Engineer: An arginine sits between a second arginine and a glutamate on a short helix, in the middle of the site. The target is an RNA-binding protein KhpB N-terminal domain-containing protein from unclassified Candidatus Omnitrophota, possibly just one domain of it, and the binder is an antibody Fv.

Target: MEDSKNNCPQSGKLTSVETEGKTPQEAIKKALSTLGVARREVEVKILSEEEKGLFGMEGARPAKVRVTLRKNKKA

Starting Fv: VH: EVQLQESGPSLVKPSQTLSLTCSVTGDSKTGEAVNWIRKFPGNKLEYMGYIAQRGHTYYNPSLKSRISITRDTSKNQYYLQLNSVTTEDTATYYCAREDFILDKTYWGQGTTLTVSS VL: DVLMTQTPLSLPVSLGDQASISCRSSQSLIDDIGENQLEWYLQKPGQSPKLLIYKASNRASGVPDRFSGSGSGTDFTLKISRVEAEDLGVYYCFQTKTKLSTFGAGTKLELK

Co-folded model of the target and the binder:
Amino acid sequence: MEDSKNNCPQSGKLTSVETEGKTPQEAIKKALSTLGVARREVEVKILSEEEKGLFGMEGARPAKVRVTLRKNKKA
Amino acid sequence: EVQLQESGPSLVKPSQTLSLTCSVTGDSKTGEAVNWIRKFPGNKLEYMGYIAQRGHTYYNPSLKSRISITRDTSKNQYYLQLNSVTTEDTATYYCAREDFILDKTYWGQGTTLTVSS
Amino acid sequence: DVLMTQTPLSLPVSLGDQASISCRSSQSLIDDIGENQLEWYLQKPGQSPKLLIYKASNRASGVPDRFSGSGSGTDFTLKISRVEAEDLGVYYCFQTKTKLSTFGAGTKLELK
């Protein structure tokens, strides 16, 4: 059985996504779910880290990440 | 809760093809890859490969010429095929699935395969 | 390929002893967001591997606090503060940073 079809994660599908979360880890988990891939298949760039407002309340900013599928190379 | 169960033959002859099934039940299909791992006599573990949610695969280079991982999403079943087996392929075979939302890994109970004449 | 070296390979103990298991990787397991992609498993006879520690130092759900993981980069340690009979079995470190995830050779924790 030729398995090249199963080893082509970029074929016709989304290869990068930007997501937000309360933490970078939460944002990454959302991105992996959206892309349907494993953590080890992606590169992650933290675009901004989470910030809490004064006294931990209103004004907090979410963490934001860009998650991109690696090309067919080892990590 | 997610459960995995391996099934297949317990005995295969050298040069034949091993075929195993991992049946996944439970209420989540958002997990990451379904992985195959085997444990040799003497307790060495070997990572064999995975199939991701979107259908692509990665194989351990030491097995790449002989291994195939496929699935049937309508049955929530995942399949391991290993060609041209030898007695060195005698092992307990596990499927495992990470749940990256819950930070958990679910393992099947394992199925022992003997390769013998 | 990431080589994982565990020491010792066999660790005889008495119940109540502290146990310490070392794992060294051939390359850093720190990922692109600064987290160590290193797990510890226990496998008891006749059972599947059970996750104990993830990301080097986090206990998995239901794991007693006598288990602790530490280390970063290439050097990692699992400690058991007071060994109980249920802790006997084979311990594995496992790296998940690369597409080819790799196991250490295992450490058998056994009674003297």

What surrounds that arginine?

Analyst: All structures and binding changes here come from computation, not measurement. Numbering runs sequentially along each chain. That residue is target Arg40, hydrogen-bonded by heavy-chain Asn35 and Tyr47. Heavy-chain Tyr50 and His56 bond to target Glu41, while light-chain Asp31 and Asp32 form salt bridges with target Arg39. Each mutant is made from the running best and compared with it.

Engineer: What does heavy-chain p.Arg54Asp/light-chain p.Ser101Gly do?

Analyst: It is predicted to weaken binding. Heavy-chain Arg54, in CDR-H2, hydrogen-bonds to the backbone of target Leu14, Leu35 and Gly36, whereas light-chain Ser101 only grazes target Arg40. Aspartate may suit backbone carbonyls poorly, but the mutant has no reliable placement to confirm that.

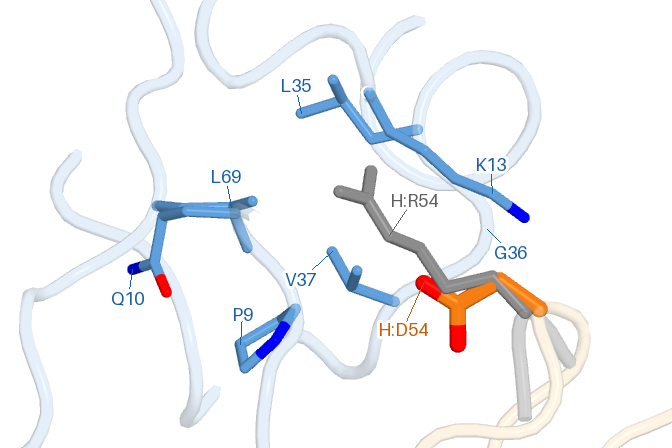
Heavy-chain p.Arg54Asp is overlaid on the earlier pose near target Leu35 and Gly36, with the old side chain gray, the new one orange and target residues blue. Each close-up shows one of several predicted models, with close polar atoms joined by dashes; only those that persist from model to model count as bonds in the text.

Engineer: And heavy-chain p.Asn35Gln/p.Phe100Tyr?

Analyst: Predicted affinity rises, making this the running best. In CDR-H3, Tyr100 keeps the ring's contact with target Leu32 and adds a hydrogen bond from its own backbone to target Lys29. Heavy-chain Gln35 gives up the bond to target Arg40. The pose shifts and heavy-chain Gln53 bonds backbone to backbone with target Gly36, so the gain may come from reseating.

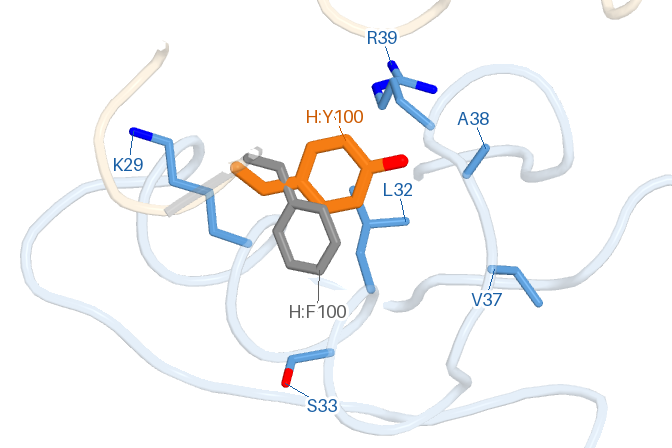
Heavy-chain p.Phe100Tyr is shown with target Lys29 and Leu32.

Engineer: How about heavy-chain p.Arg54Trp/light-chain p.Lys55Leu?

Analyst: Predicted affinity falls sharply. Light-chain Lys55 only brushes target Gln25, so suspicion falls on the bulky tryptophan, which may not fit where arginine meets the target backbone. The mutant's pose is too uncertain to tell.

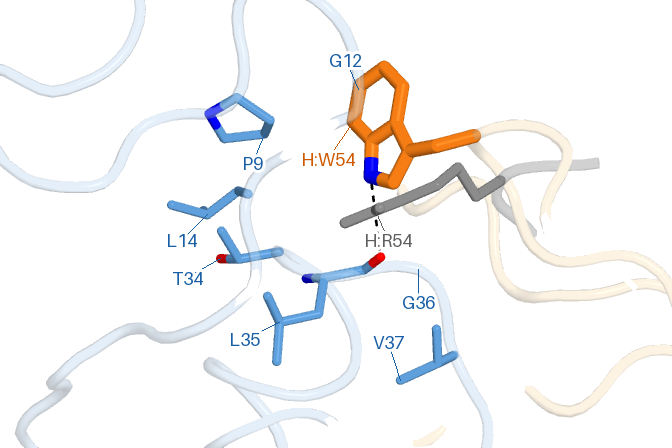
Heavy-chain p.Arg54Trp is shown by target Leu14, Leu35 and Gly36.

Engineer: What about heavy-chain p.Arg54Lys/p.Asp103Gln/light-chain p.Asp31Asn/p.Asp32Glu?

Analyst: It is predicted to be strongly deleterious. The Fv adopts a different pose, without heavy-chain Arg54's backbone bonds, heavy-chain Asp103's salt bridge to target Lys29, or the light-chain bridges to target Arg39 and Arg70. Even conservative swaps alter reach and charge, though no single one can be blamed.

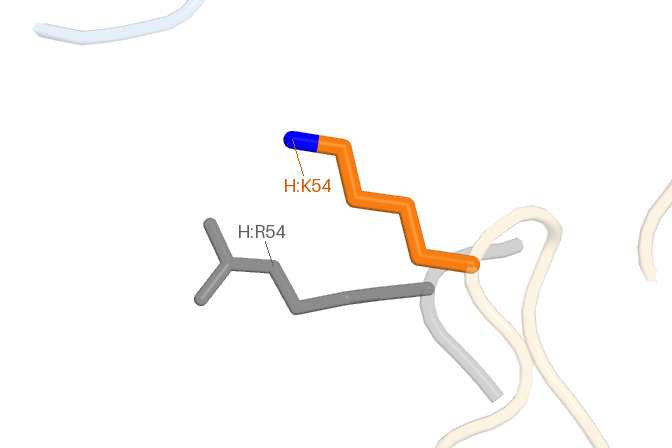
Heavy-chain p.Arg54Lys is shown with the old binder laid onto the new pose and no target residue close enough to draw.

Engineer: And heavy-chain p.Ala52His/p.Gln53Ser/p.Glu98Gln/p.Ile101Tyr?

Analyst: That is predicted to weaken binding greatly. In the running best, Gln53 and Ile101 bond through their backbones to target Gly36 and Lys29, while Ala52 and Glu98 lie near target Glu41 and Arg40. Added rings could crowd the interface, and Gln98 removes a complementary charge, but no dependable pose emerges.

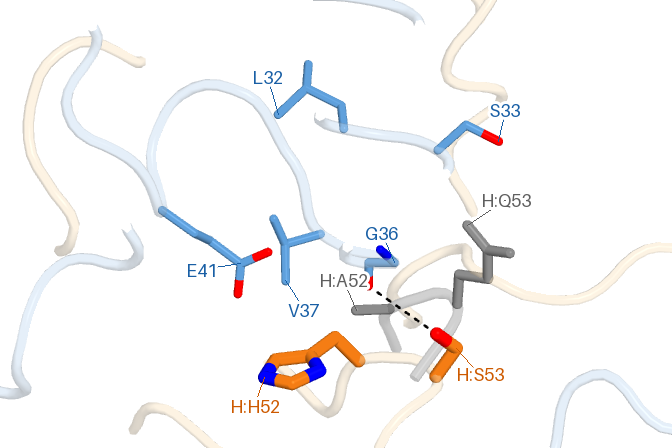
Heavy-chain p.Ala52His/p.Gln53Ser is shown with target Gly36, Val37 and Glu41.

Engineer: What comes of light-chain p.Asp32Thr/p.Glu35Ser/p.Thr98Ile/p.Ser101Gly?

Analyst: Predicted affinity falls steeply. In CDR-L1, Asp32 bridges target Arg39 and Arg70 and bonds to the Val44 backbone, and Glu35 bonds to target Gln25. In CDR-L3, Ser101 now bonds to target Arg40. Stripping these polar partners plausibly explains the loss, although the new arrangement is unresolved.

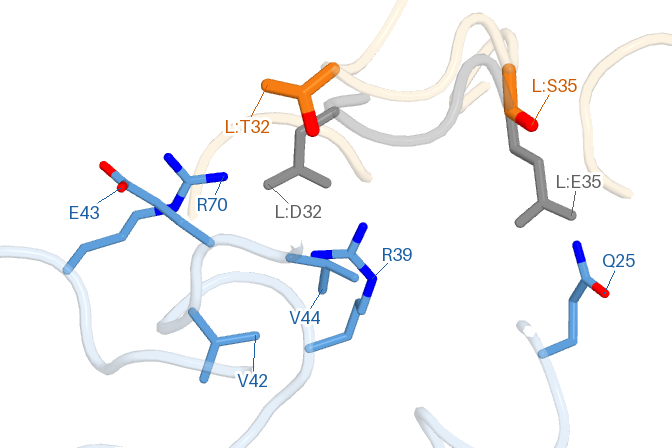
Light-chain p.Asp32Thr/p.Glu35Ser is overlaid on the earlier pose near target Gln25, Arg39 and Val44.

Engineer: And heavy-chain p.His56Arg/light-chain p.Asp32Trp/p.Thr98Glu/p.Ser101Glu?

Analyst: This is predicted to be highly deleterious, and it cannot be placed with confidence. It replaces heavy-chain His56, a partner of target Glu41, and adds acids near target Arg40. Light-chain Asp32 is again removed, which suggests, without isolating it, that its short acidic side chain matters.

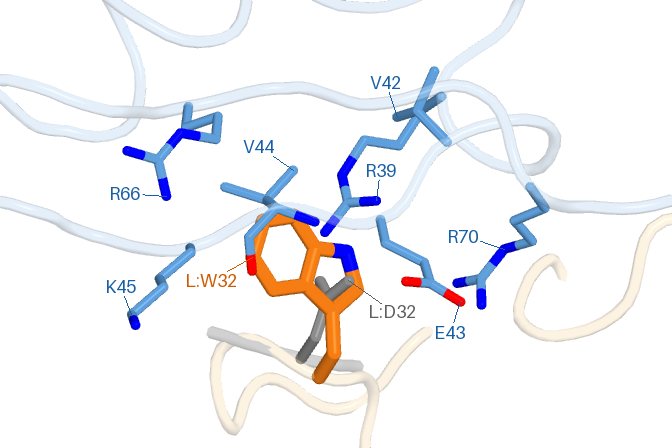
Light-chain p.Asp32Trp is overlaid on the earlier pose near target Arg39, Val44 and Arg70.

Engineer: What does heavy-chain p.Ala52Asn/light-chain p.Lys99Arg do?

Analyst: It is predicted to strengthen binding and becomes the running best. Where alanine hardly reaches, heavy-chain Asn52 rests against target Val37 and hydrogen-bonds to Glu41, as heavy-chain His56 lets go of that glutamate. A compact amide seems to suit the gap. Light-chain Arg99 trades contact with target Glu41 for a bond to Asn72, so either swap may contribute.

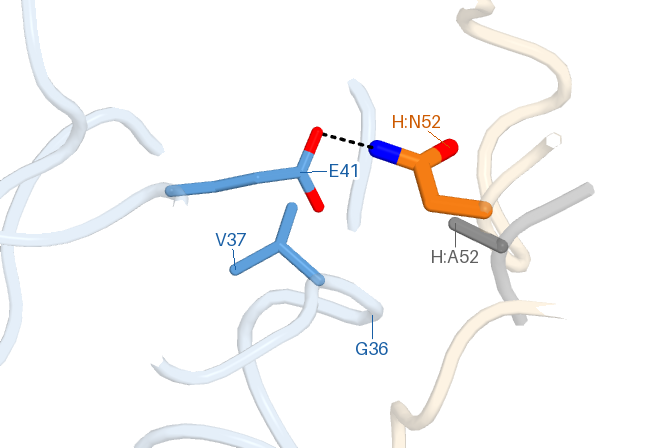
Heavy-chain p.Ala52Asn is shown with target Gly36, Val37 and Glu41.

Engineer: How does heavy-chain p.Tyr50Arg/light-chain p.Ile33Val/p.Lys55Ser/p.Arg99Ser fare?

Analyst: Predicted affinity falls. Heavy-chain Arg50 loses the bond to target Glu41 and brings positive charge close to Arg40, probably a repulsion. The pose shifts, and heavy-chain Tyr47 releases that arginine. Light-chain Val33 still touches target Val44 and Ile46, but the new serines make little contact, and the bond to target Asn72 goes.

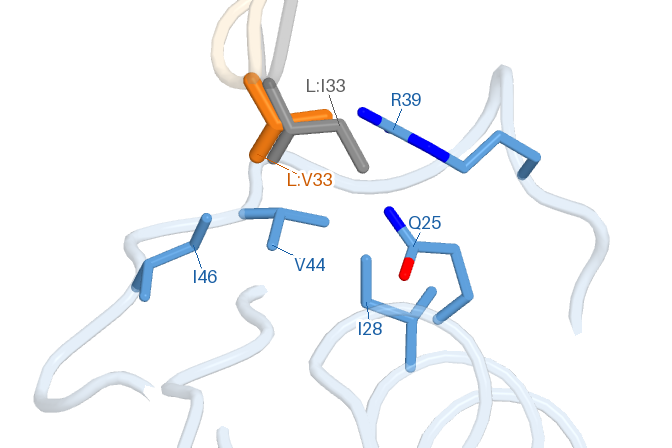
Light-chain p.Ile33Val is shown with target Ile28, Val44 and Ile46.

Engineer: And heavy-chain p.Glu32Gln/p.Val34Trp/p.Tyr100Glu/light-chain p.Ile30Leu?

Analyst: It is predicted to be beneficial, and all four swaps join the running best. In CDR-H1, Gln32 settles against target Val37 and Ala38, perhaps more easily without a charge. Heavy-chain Glu100 leaves target Ile28 and Lys29, lies along Leu32, Ala38 and Arg39, and bonds to the Arg39 backbone. Heavy-chain Trp34 and light-chain Leu30 make no lasting target contact, so any effect is presumably indirect.

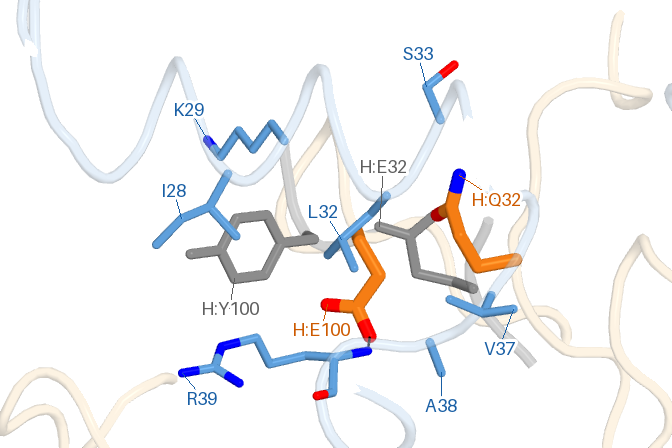
Heavy-chain p.Tyr100Glu/p.Glu32Gln is shown with target Leu32, Val37, Ala38 and Arg39.

Engineer: What about heavy-chain p.Gln35Asn/light-chain p.Gln37Trp?

Analyst: It is predicted to be neutral, so the running best stands. Heavy-chain Asn35 regains its bond to target Arg40 and light-chain Trp37 leans on Arg39, but light-chain Glu35 loses its bond to target Gln25. The changes may cancel.

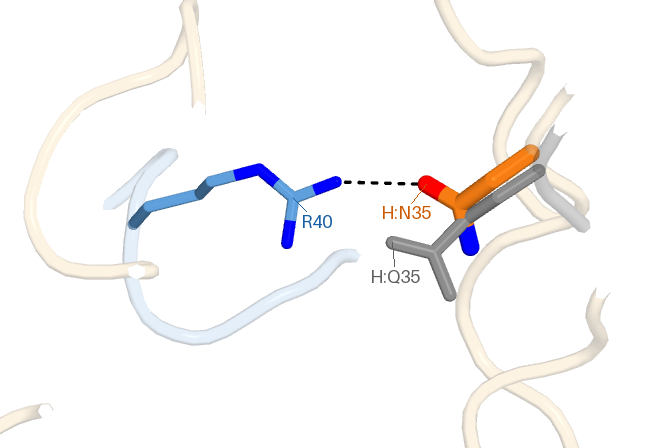
Heavy-chain p.Gln35Asn is shown with target Arg40.

Engineer: And heavy-chain p.Tyr50Ser/p.Asp103Thr/light-chain p.Lys97Tyr/p.Thr98Ile?

Analyst: That is predicted to weaken binding. Heavy-chain Ser50 no longer reaches target Glu41, and heavy-chain Thr103 reduces the salt bridge with target Lys29 to a hydrogen bond. The pose shifts and light-chain Ile98 has no stable contact. Light-chain Tyr97 bonds to target Arg70, apparently without compensating.

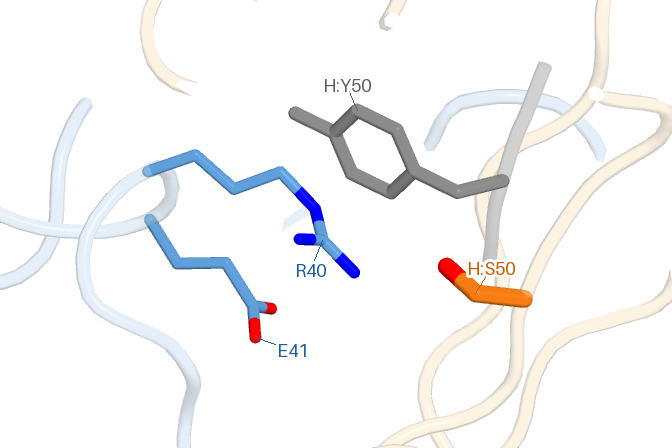
Heavy-chain p.Tyr50Ser is shown with target Arg40 and Glu41.

Engineer: What does heavy-chain p.Gln35Asn/p.Glu100Tyr do?

Analyst: Predicted affinity holds about level. Asn35 again bonds to target Arg40, and Tyr100 reproduces the glutamate's contacts, including the bond to the target Arg39 backbone. Position 100 therefore seems not to need a charge, and the earlier gain may owe more to its companion swaps.

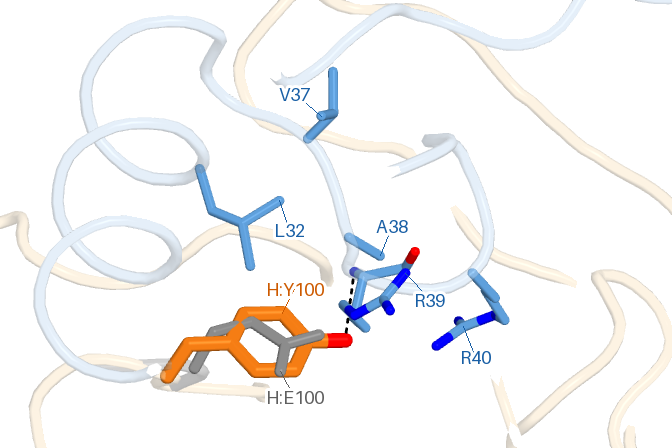
Heavy-chain p.Glu100Tyr is shown with target Leu32, Ala38 and Arg39.

Engineer: How about light-chain p.Gln37Trp/p.Ala60Asp?

Analyst: It is predicted to be deleterious. Trp37 again lies against target Arg39, while position 60 stays clear of the target. Heavy-chain Glu100 loses target Leu32 and light-chain Ile33 loses Val44, but hydrogen bonds appear elsewhere. With Trp37 tolerated earlier, the contacts offer no clear explanation.

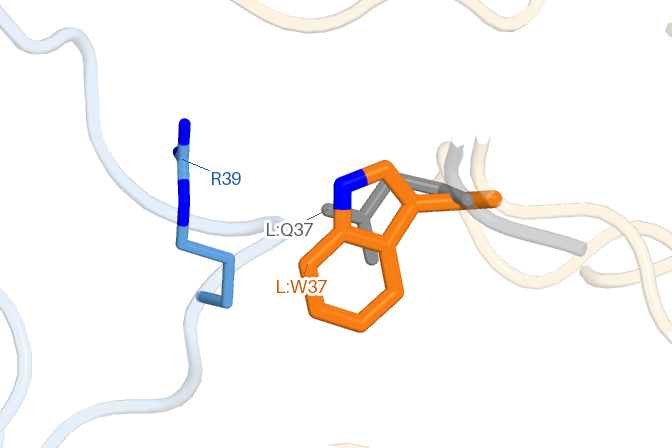
Light-chain p.Gln37Trp is shown with target Arg39.

Engineer: And heavy-chain p.Tyr50Asn/light-chain p.Ser101Gly?

Analyst: It is predicted to leave binding about unchanged. Heavy-chain Asn50 loses target Glu41, but heavy-chain Tyr58 takes up a bond to it, so that partner appears replaceable. Light-chain Gly101 gives up only a glancing contact with target Arg40.

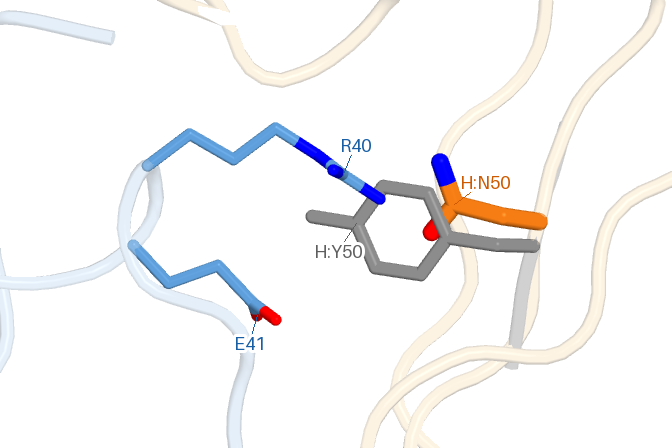
Heavy-chain p.Tyr50Asn is shown with target Arg40 and Glu41.

Engineer: What comes of heavy-chain p.Ile51Thr/light-chain p.Ser101Glu?

Analyst: It is predicted to be neutral. Heavy-chain position 51 has no persistent target contact either way. Light-chain Glu101 gains a salt bridge to target Arg40, but heavy-chain Glu98 pairs with that arginine in the running best, so another acid may add little.

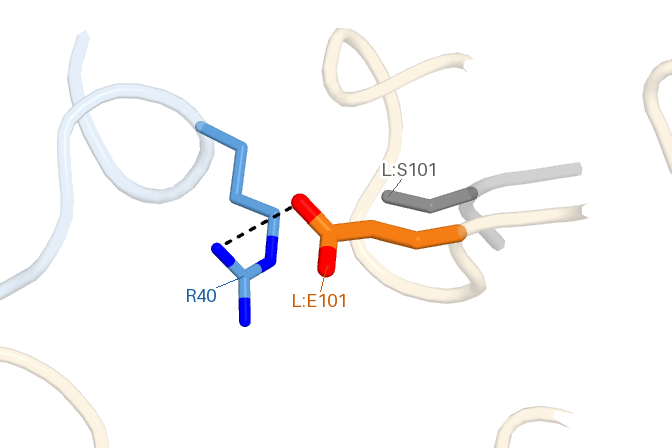
Light-chain p.Ser101Glu is shown with target Arg40.

Engineer: And heavy-chain p.Tyr50Phe/p.Asn52Arg/p.Gln53Arg/light-chain p.Ser101Pro?

Analyst: Predicted affinity falls. Heavy-chain Arg52 forms a salt bridge with target Glu41 and light-chain Pro101 touches Arg40, but heavy-chain Phe50 lacks the hydroxyl that bonded Glu41. Heavy-chain Arg53 trades target Gly36 for the Ser33 backbone, and heavy-chain Arg54 releases target Leu14. Adjacent arginines may unsettle the loop against this basic surface.

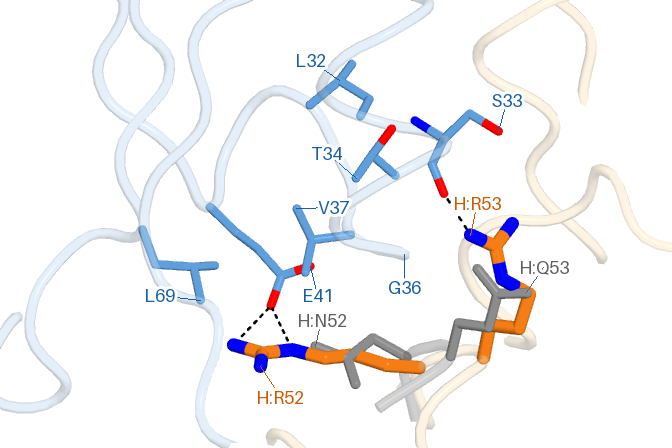
Heavy-chain p.Asn52Arg/p.Gln53Arg is shown with target Ser33, Gly36 and Glu41.

Engineer: What about heavy-chain p.Arg54Ser/light-chain p.Thr96Arg?

Analyst: Predicted affinity stays much the same. Heavy-chain Ser54 loses arginine's reach to target Ser11 and Leu14, yet bonds to the backbone of Leu35 and Gly36. Backbone bonding here seems to matter more than charge. Light-chain Arg96 sits near the like charge of target Arg40 without an evident net cost.

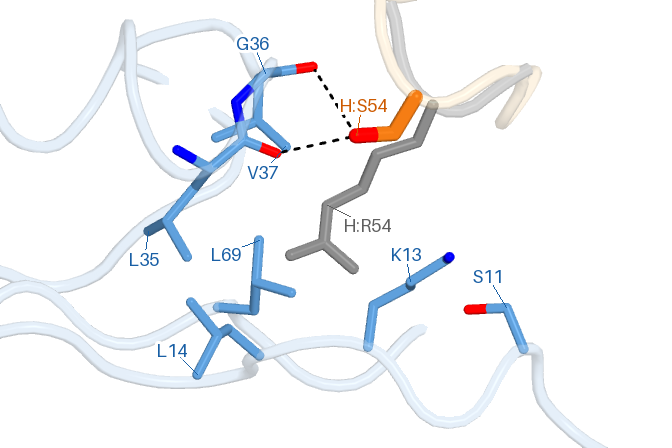
Heavy-chain p.Arg54Ser is shown with target Leu14, Leu35 and Gly36.

Engineer: Which design comes out best overall?

Analyst: The one carrying heavy-chain p.Glu32Gln/p.Val34Trp/p.Asn35Gln/p.Ala52Asn/p.Phe100Glu/light-chain p.Ile30Leu/p.Lys99Arg. Its predicted binding is far stronger than the start's, with moderate confidence in the modelled interface.

Final Fv: VH: EVQLQESGPSLVKPSQTLSLTCSVTGDSKTGQAWQWIRKFPGNKLEYMGYINQRGHTYYNPSLKSRISITRDTSKNQYYLQLNSVTTEDTATYYCAREDEILDKTYWGQGTTLTVSS VL: DVLMTQTPLSLPVSLGDQASISCRSSQSLLDDIGENQLEWYLQKPGQSPKLLIYKASNRASGVPDRFSGSGSGTDFTLKISRVEAEDLGVYYCFQTKTRLSTFGAGTKLELK

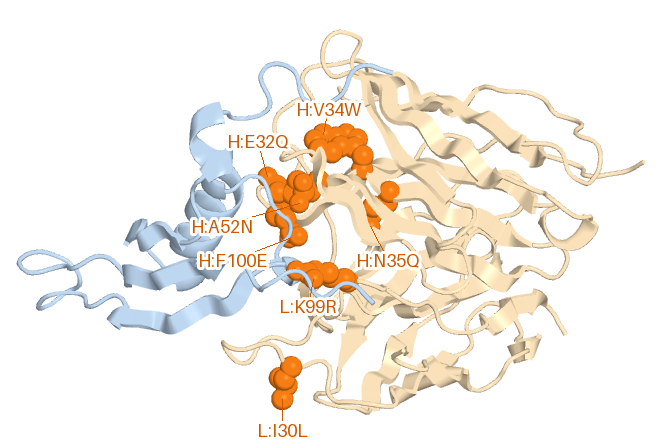
The whole final complex shows the target in pale blue, the binder in pale orange and side chains differing from the start as orange spheres.

Engineer: So what does this target want from a binder?

Analyst: The predictions favor acids facing its basic residues: light-chain Asp31 and Asp32 at target Arg39, heavy-chain Glu98 at Arg40, and heavy-chain Asp103 at Lys29. They favor neutral hydrogen-bond donors at target Glu41, such as heavy-chain Tyr50 and Asn52, and backbone bonding around target Leu35 and Gly36, supplied by heavy-chain Gln53 with arginine or serine at 54. Light-chain Ile33 covers the hydrophobic patch of target Ile28, Val44 and Ile46. Heavy-chain Gln32 lies against target Val37 and Ala38, and either glutamate or tyrosine at heavy-chain 100 spans target Leu32 to Arg39.

The predictions disfavor mutants that replace light-chain Asp32 or heavy-chain Asp103, add arginines to CDR-H2, or put aspartate, tryptophan or lysine at heavy-chain 54. Extra bonds to target Arg40 bring no clear predicted gain. Every mutant combines swaps, so each preference for a single position remains an inference.